# A minibinder on the loops and strands of myoferlin

The binder covers a patch of human myoferlin made mostly of loops, with a little strand between them. The patch offers tyrosine and proline rings, isoleucines and a methionine, along with a lysine and backbone groups available for hydrogen bonds. Our starting design, a 91-residue minibinder, meets it with helices 1 and 4.

Target sequence: IDPFTADAGHTEFTDEVYQNESRYPGGDWKPAEDTYTDANGDKAASPSELTCPPGWEWEDDAWSYDINRAVDEKGWEYGITIPPDHKPKSWVAAEKMYHTHRRRRLVRKRKKDLTQTASSTAR

Starting binder: DEEDEEVLEFIKDAIKILLELLGKDKFNIVAKEFIKDSKKAQEFVEKIPDLPESQKKKAKIILPLIAAFVKELNLSKKEAEELFEEVLEEQ

All structures and binding outcomes here are computational estimates, and none has been measured. Each mutant is made from, and compared with, the best design so far, which we call the reference.

## The stretch from target Lys96 to Tyr98

With tyrosine in place of binder Glu3, predicted engagement of the target is comparable to the reference. This helix 1 glutamate only grazes target Lys96, and the tyrosine finds no lasting partner, so little seems to be lost or gained.

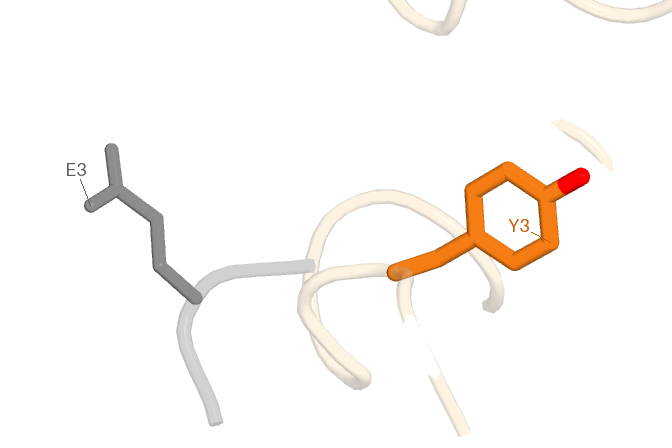
Tyrosine (orange) in place of Glu3 (gray), with the old binder laid onto the new pose and no target residue (blue in the close-ups) near enough to draw. Here and below, any dashes link polar atoms that lie close in one sampled model; the discussion ignores those that don't recur across predictions.

For the mutant with arginine in place of binder Glu72, the computed strength of binding shrinks sharply. From helix 4, the glutamate lies against target Lys96 and Tyr98, forms a salt bridge with that lysine and hydrogen-bonds to the backbone of target Met97. The mutant cannot be placed reliably on the target, plausibly because an attraction between charges becomes a repulsion.

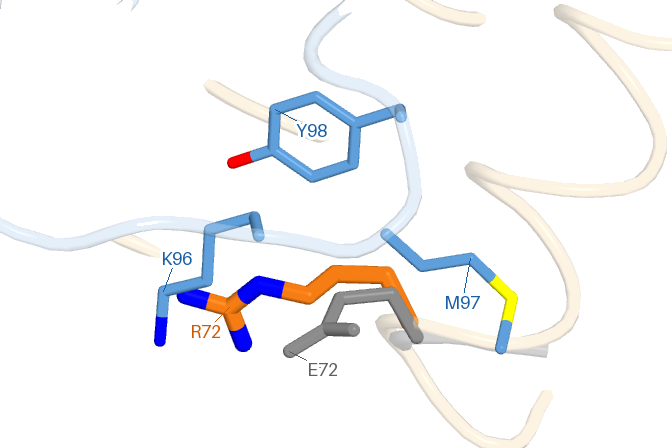
Arginine in place of Glu72, laid onto the reference pose beside target Lys96, Met97 and Tyr98.

## The nonpolar faces of helices 4 and 1

If tryptophan is introduced in place of binder Pro64, predicted binding is essentially unchanged. Both residues rest on target Tyr24 and Pro25 from helix 4. Binder Ile61 now also reaches that tyrosine, but neither this contact nor the larger ring brings a clear benefit.

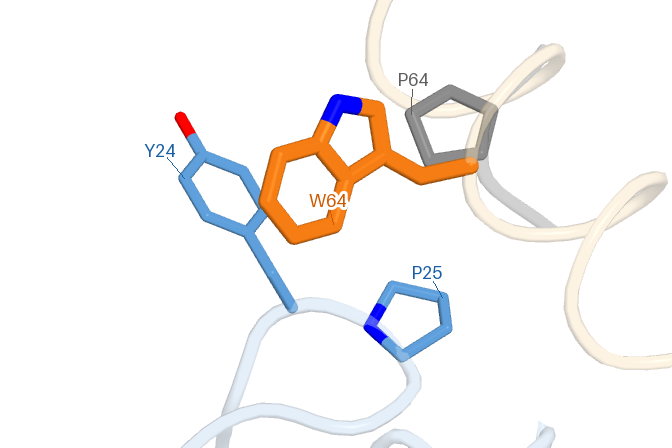
Tryptophan in place of Pro64, with target Tyr24 and Pro25.

With glutamate in place of binder Phe69, modelled affinity sinks far below the reference. The phenylalanine, on helix 4, sits against target Ile80 and Tyr98, whereas the mutant has no dependable bound arrangement. Burying a charge among these side chains probably costs too much, since the carboxylate must shed its water.

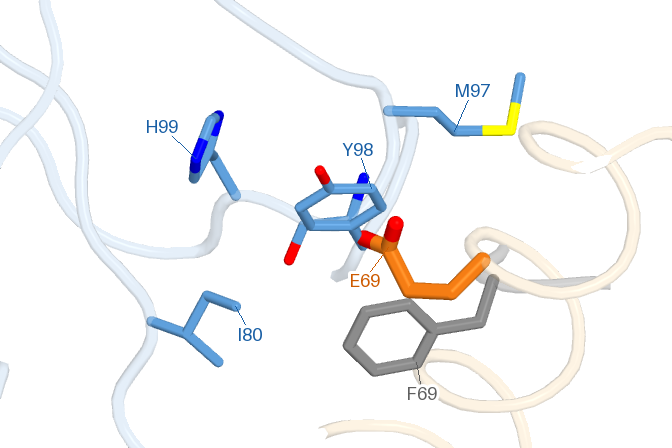
Glutamate in place of Phe69, laid onto the reference pose with target Ile80, Met97, Tyr98 and His99.

The expected effect of isoleucine in place of binder Phe69 is that binding gets neither stronger nor weaker. Isoleucine keeps target Tyr98 but loses Ile80, while binder Phe10 and Ala14 pick up target Thr81 and Ile82, respectively. The position appears to need nonpolar character more than an aromatic ring. Phe69 stays.

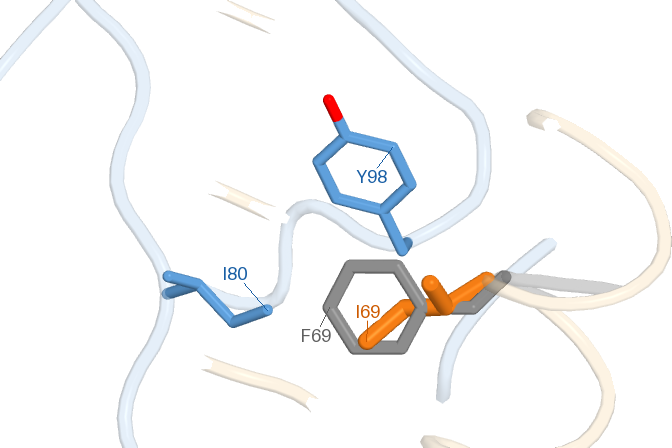
Isoleucine in place of Phe69, with target Ile80 and Tyr98.

Should tryptophan be put in place of binder Ile17, the target is predicted to be held more weakly. The isoleucine, on helix 1, touches target Ile82. The bulky indole may not fit beside that loop, although the mutant's placement is too uncertain to show this.

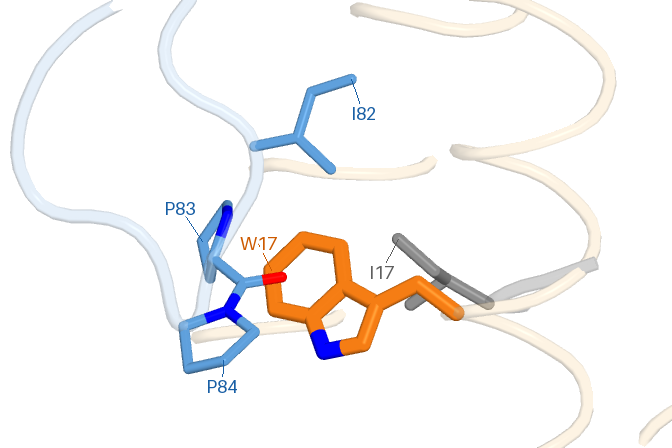
Tryptophan in place of Ile17, with target Ile82, Pro83 and Pro84.

## The loops around target Tyr24 and Ile82

With alanine in place of binder Pro64, computed engagement improves greatly over the reference. Alanine keeps the contacts with target Tyr24 and Pro25, while binder Ala14 gains target Ile82 and binder Ile61 gains target Tyr24. Proline lacks the amide hydrogen that a helix uses for hydrogen bonding, so alanine may let helix 4 settle better, without the bulk of tryptophan. This mutant becomes the reference.

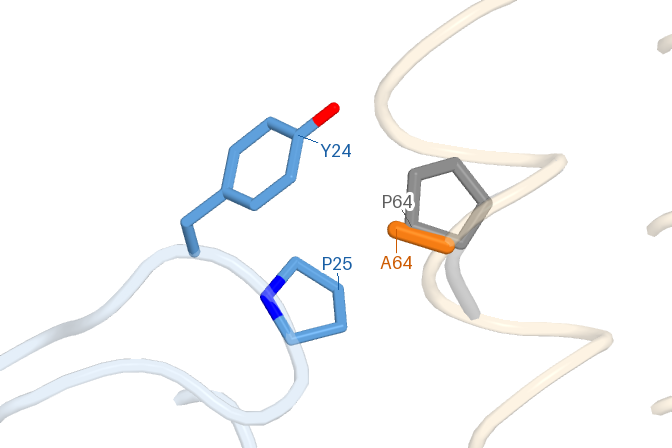
Alanine in place of Pro64, with target Tyr24 and Pro25.

For the mutant with tryptophan in place of binder Ile61, predicted binding strength grows by a large margin. The isoleucine, on helix 4, touches target Tyr24, Pro25 and Pro83. Tryptophan keeps these, extends to target Ile82 and Thr100, and hydrogen-bonds to the backbone of target Thr81. Its broad ring seems well suited to spanning the two loops, with a ring NH to donate to a carbonyl.

The neighbours adjust: target Ile82 gains binder Leu65 and loses binder Ala14, and target Pro83 parts from binder Lys58 and Ile62. We carry Trp61 forward with Ala64 as the new reference.

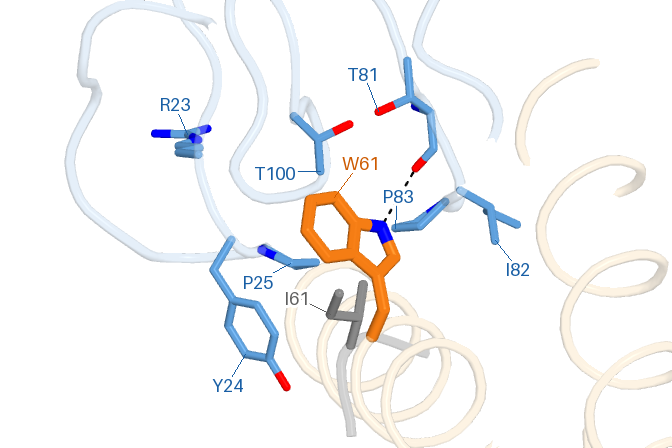
Tryptophan in place of Ile61, with target Arg23, Tyr24, Pro25, Thr81, Ile82, Pro83 and Thr100.

If methionine is introduced in place of binder Ala64, modelled binding is impaired. Methionine still meets target Tyr24 and Pro25, and binder Trp61 gains target Arg23. However, the hydrogen bond from the binder's Lys60 backbone to target Tyr24 disappears, as does the salt bridge from binder Glu72 to target Lys96. The longer side chain may nudge helix 4 out of position.

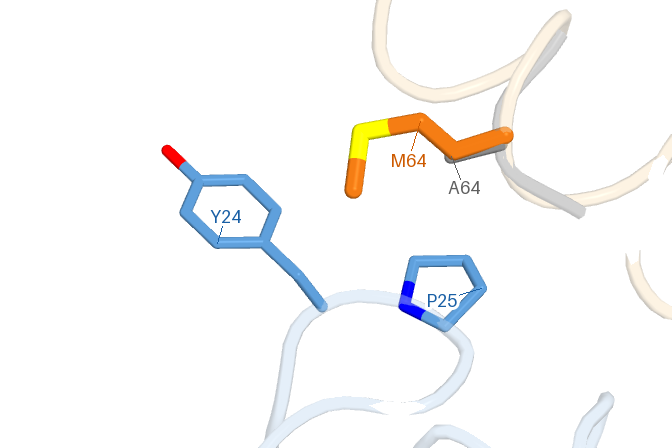
Methionine in place of Ala64, with target Tyr24 and Pro25.

With asparagine in place of binder Ala14, predicted affinity stays about level with the reference. On helix 1, alanine only brushes target Ile82, whereas asparagine rests against it. Binder Asp1 forms a salt bridge with target Lys96 as binder Glu72 loses its own, and binder Glu3 touches target Tyr98 and hydrogen-bonds to target His99. These changes may cancel out, and Ala14 stays.

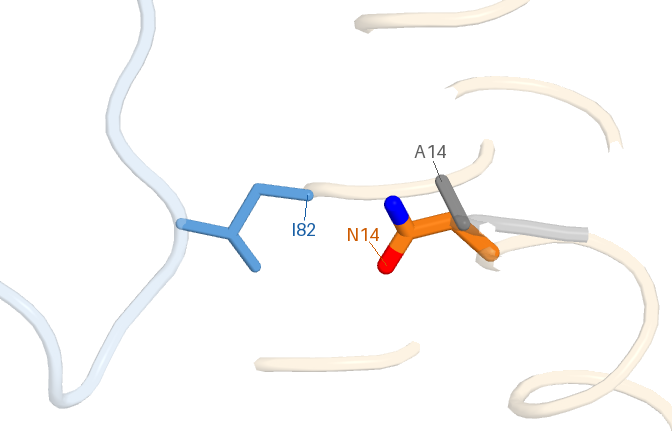
Asparagine in place of Ala14, with target Ile82.

The expected effect of leucine in place of binder Ala64 is that binding gets weaker. Leucine retains target Pro25 but loses Tyr24. As with methionine, binder Trp61 reaches target Arg23 while the binder gives up its Lys60 hydrogen bond and Glu72 salt bridge. The repeated pattern suggests that bulk here disturbs the fit.

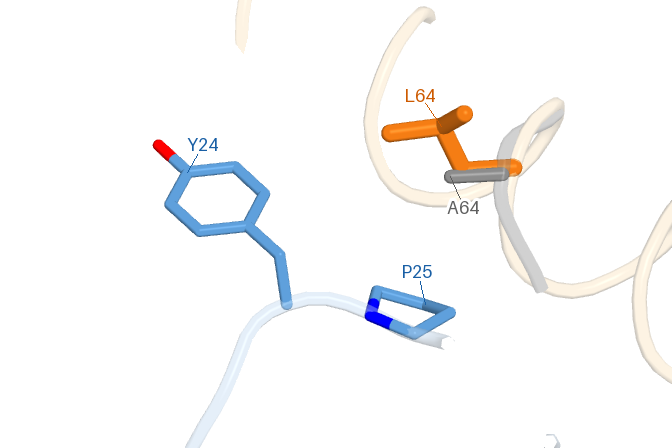
Leucine in place of Ala64, with target Tyr24 and Pro25.

## Along helix 4, from binder Lys58 to Glu72

Should tyrosine be put in place of binder Lys58, the target is predicted to be held about equally tightly. Lysine leans on target Ile82, while tyrosine moves to target Pro83 and hydrogen-bonds to its backbone. The trade looks even, and the reference stands.

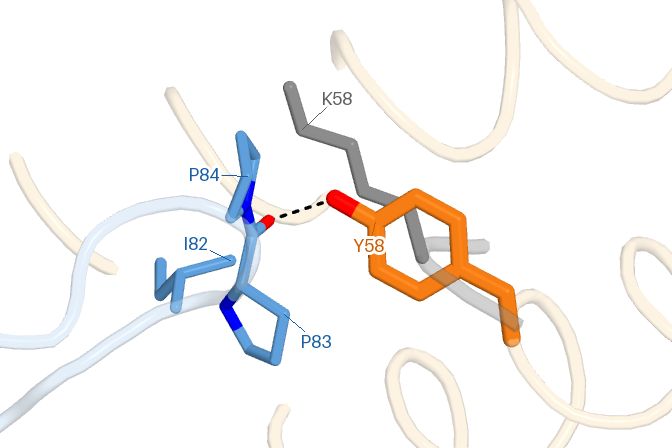
Tyrosine in place of Lys58, with target Ile82, Pro83 and Pro84.

With histidine in place of binder Lys58, computed engagement is reduced relative to the reference. Histidine also exchanges target Ile82 for Pro83, backbone hydrogen bond included. Its contacts match those of tyrosine, so they do not explain the difference.

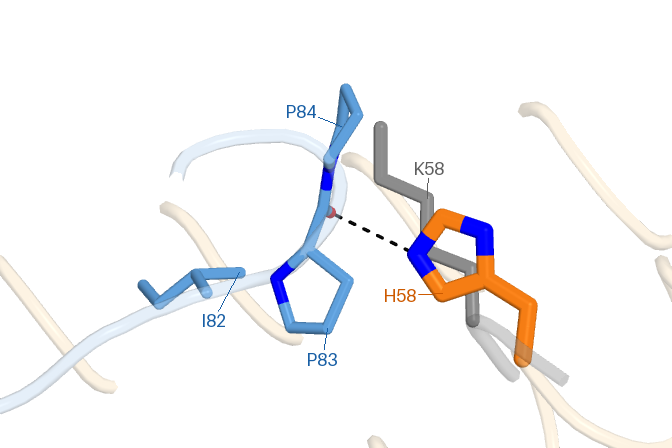
Histidine in place of Lys58, with target Ile82, Pro83 and Pro84.

For the mutant with lysine in place of binder Glu72, modelled binding strength shrinks drastically. Lysine keeps only target Tyr98, losing Lys96 and Met97 along with the salt bridge and backbone hydrogen bond. Binder Glu3 gains a hydrogen bond to target Tyr98, and binder Lys58 and Trp61 reach target Pro83 and Arg23, respectively, without making up the loss. As with arginine, a positive charge seems unwelcome beside target Lys96.

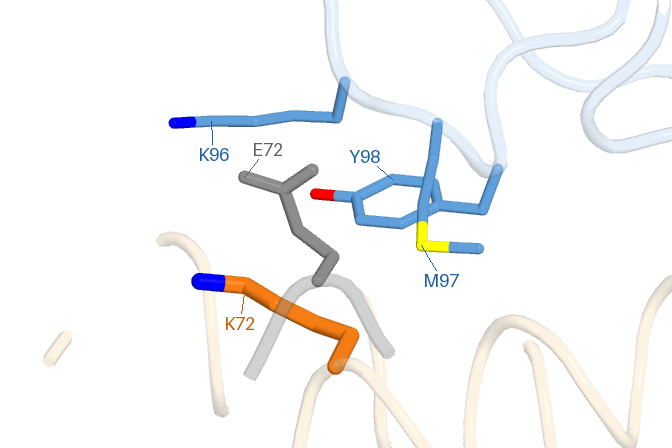
Lysine in place of Glu72, with target Lys96, Met97 and Tyr98.

If proline is introduced in place of binder Ala64, predicted binding is severely impaired. Proline touches target Pro25 but no longer Tyr24. Binder Trp61 trades target Pro25 for Arg23, and binder Glu72 loses its salt bridge. Alanine's advantage thus holds with Trp61 present, consistent with proline distorting the helix.

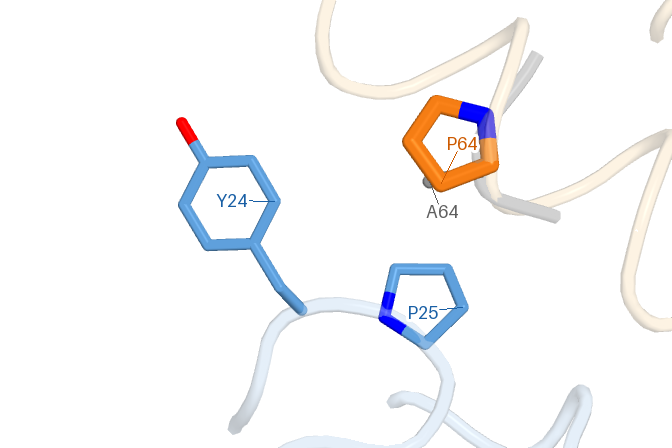
Proline in place of Ala64, with target Tyr24 and Pro25.

With arginine in place of binder Lys58, computed affinity stays roughly level with the reference. Arginine keeps target Ile82 and adds contact with target Pro84, a hydrogen bond to the target's Pro83 backbone and a salt bridge with target Asp85. Desolvating and ordering the side chain may offset these gains. The substitution is not carried forward.

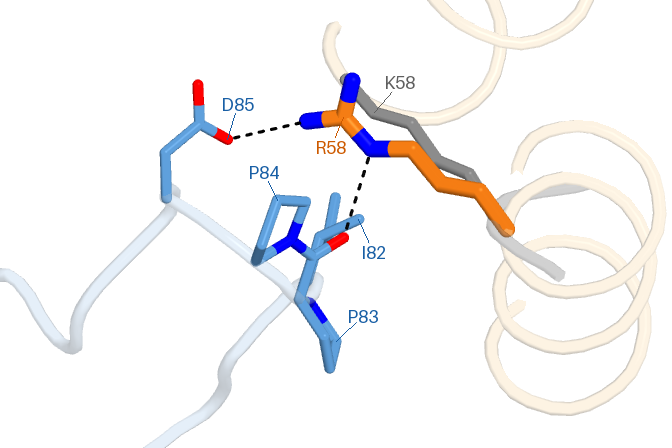
Arginine in place of Lys58, with target Ile82, Pro83, Pro84 and Asp85.

## The interface as a whole

The best design has tryptophan in place of Ile61 and alanine in place of Pro64. It is predicted to bind far better than the starting design, and its interface is modelled with confidence.

Final binder: DEEDEEVLEFIKDAIKILLELLGKDKFNIVAKEFIKDSKKAQEFVEKIPDLPESQKKKAKWILALIAAFVKELNLSKKEAEELFEEVLEEQ

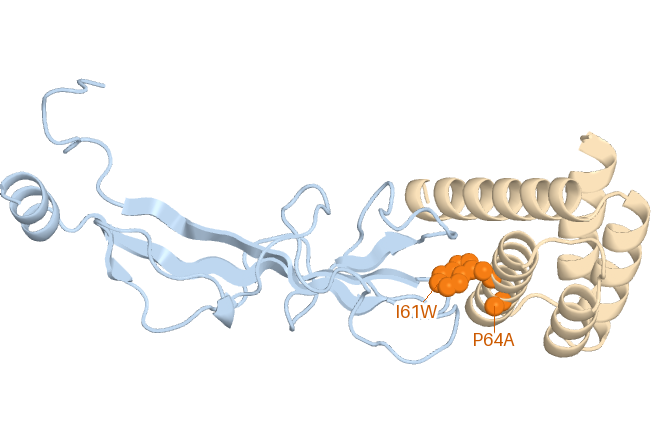
The whole final complex, with the target pale blue, the binder pale orange and the side chains that differ from the start as orange spheres.

The predictions favor a binder whose helix 4 carries most of the interface. They call for tryptophan at 61 to span the target's loops and bond to its Thr81 backbone, and a small, helix-friendly alanine at 64 against target Tyr24 and Pro25. They also favor a nonpolar residue at 69, either phenylalanine or isoleucine, against target Tyr98, and glutamate at 72 facing target Lys96 and Met97.

Binder Val7, Phe10, Ile62, Leu65, Ala68 and Lys71 supply further packing, and binder Gln42 and the Lys60 backbone hydrogen-bond to target Tyr24, though no mutant tests these positions. The binder tolerates tyrosine at 3, asparagine at 14, and tyrosine or arginine at 58, with no predicted gain. The models argue most strongly against proline at 64, glutamate at 69 and a positive charge at 72, and also against methionine or leucine at 64, tryptophan at 17 and histidine at 58.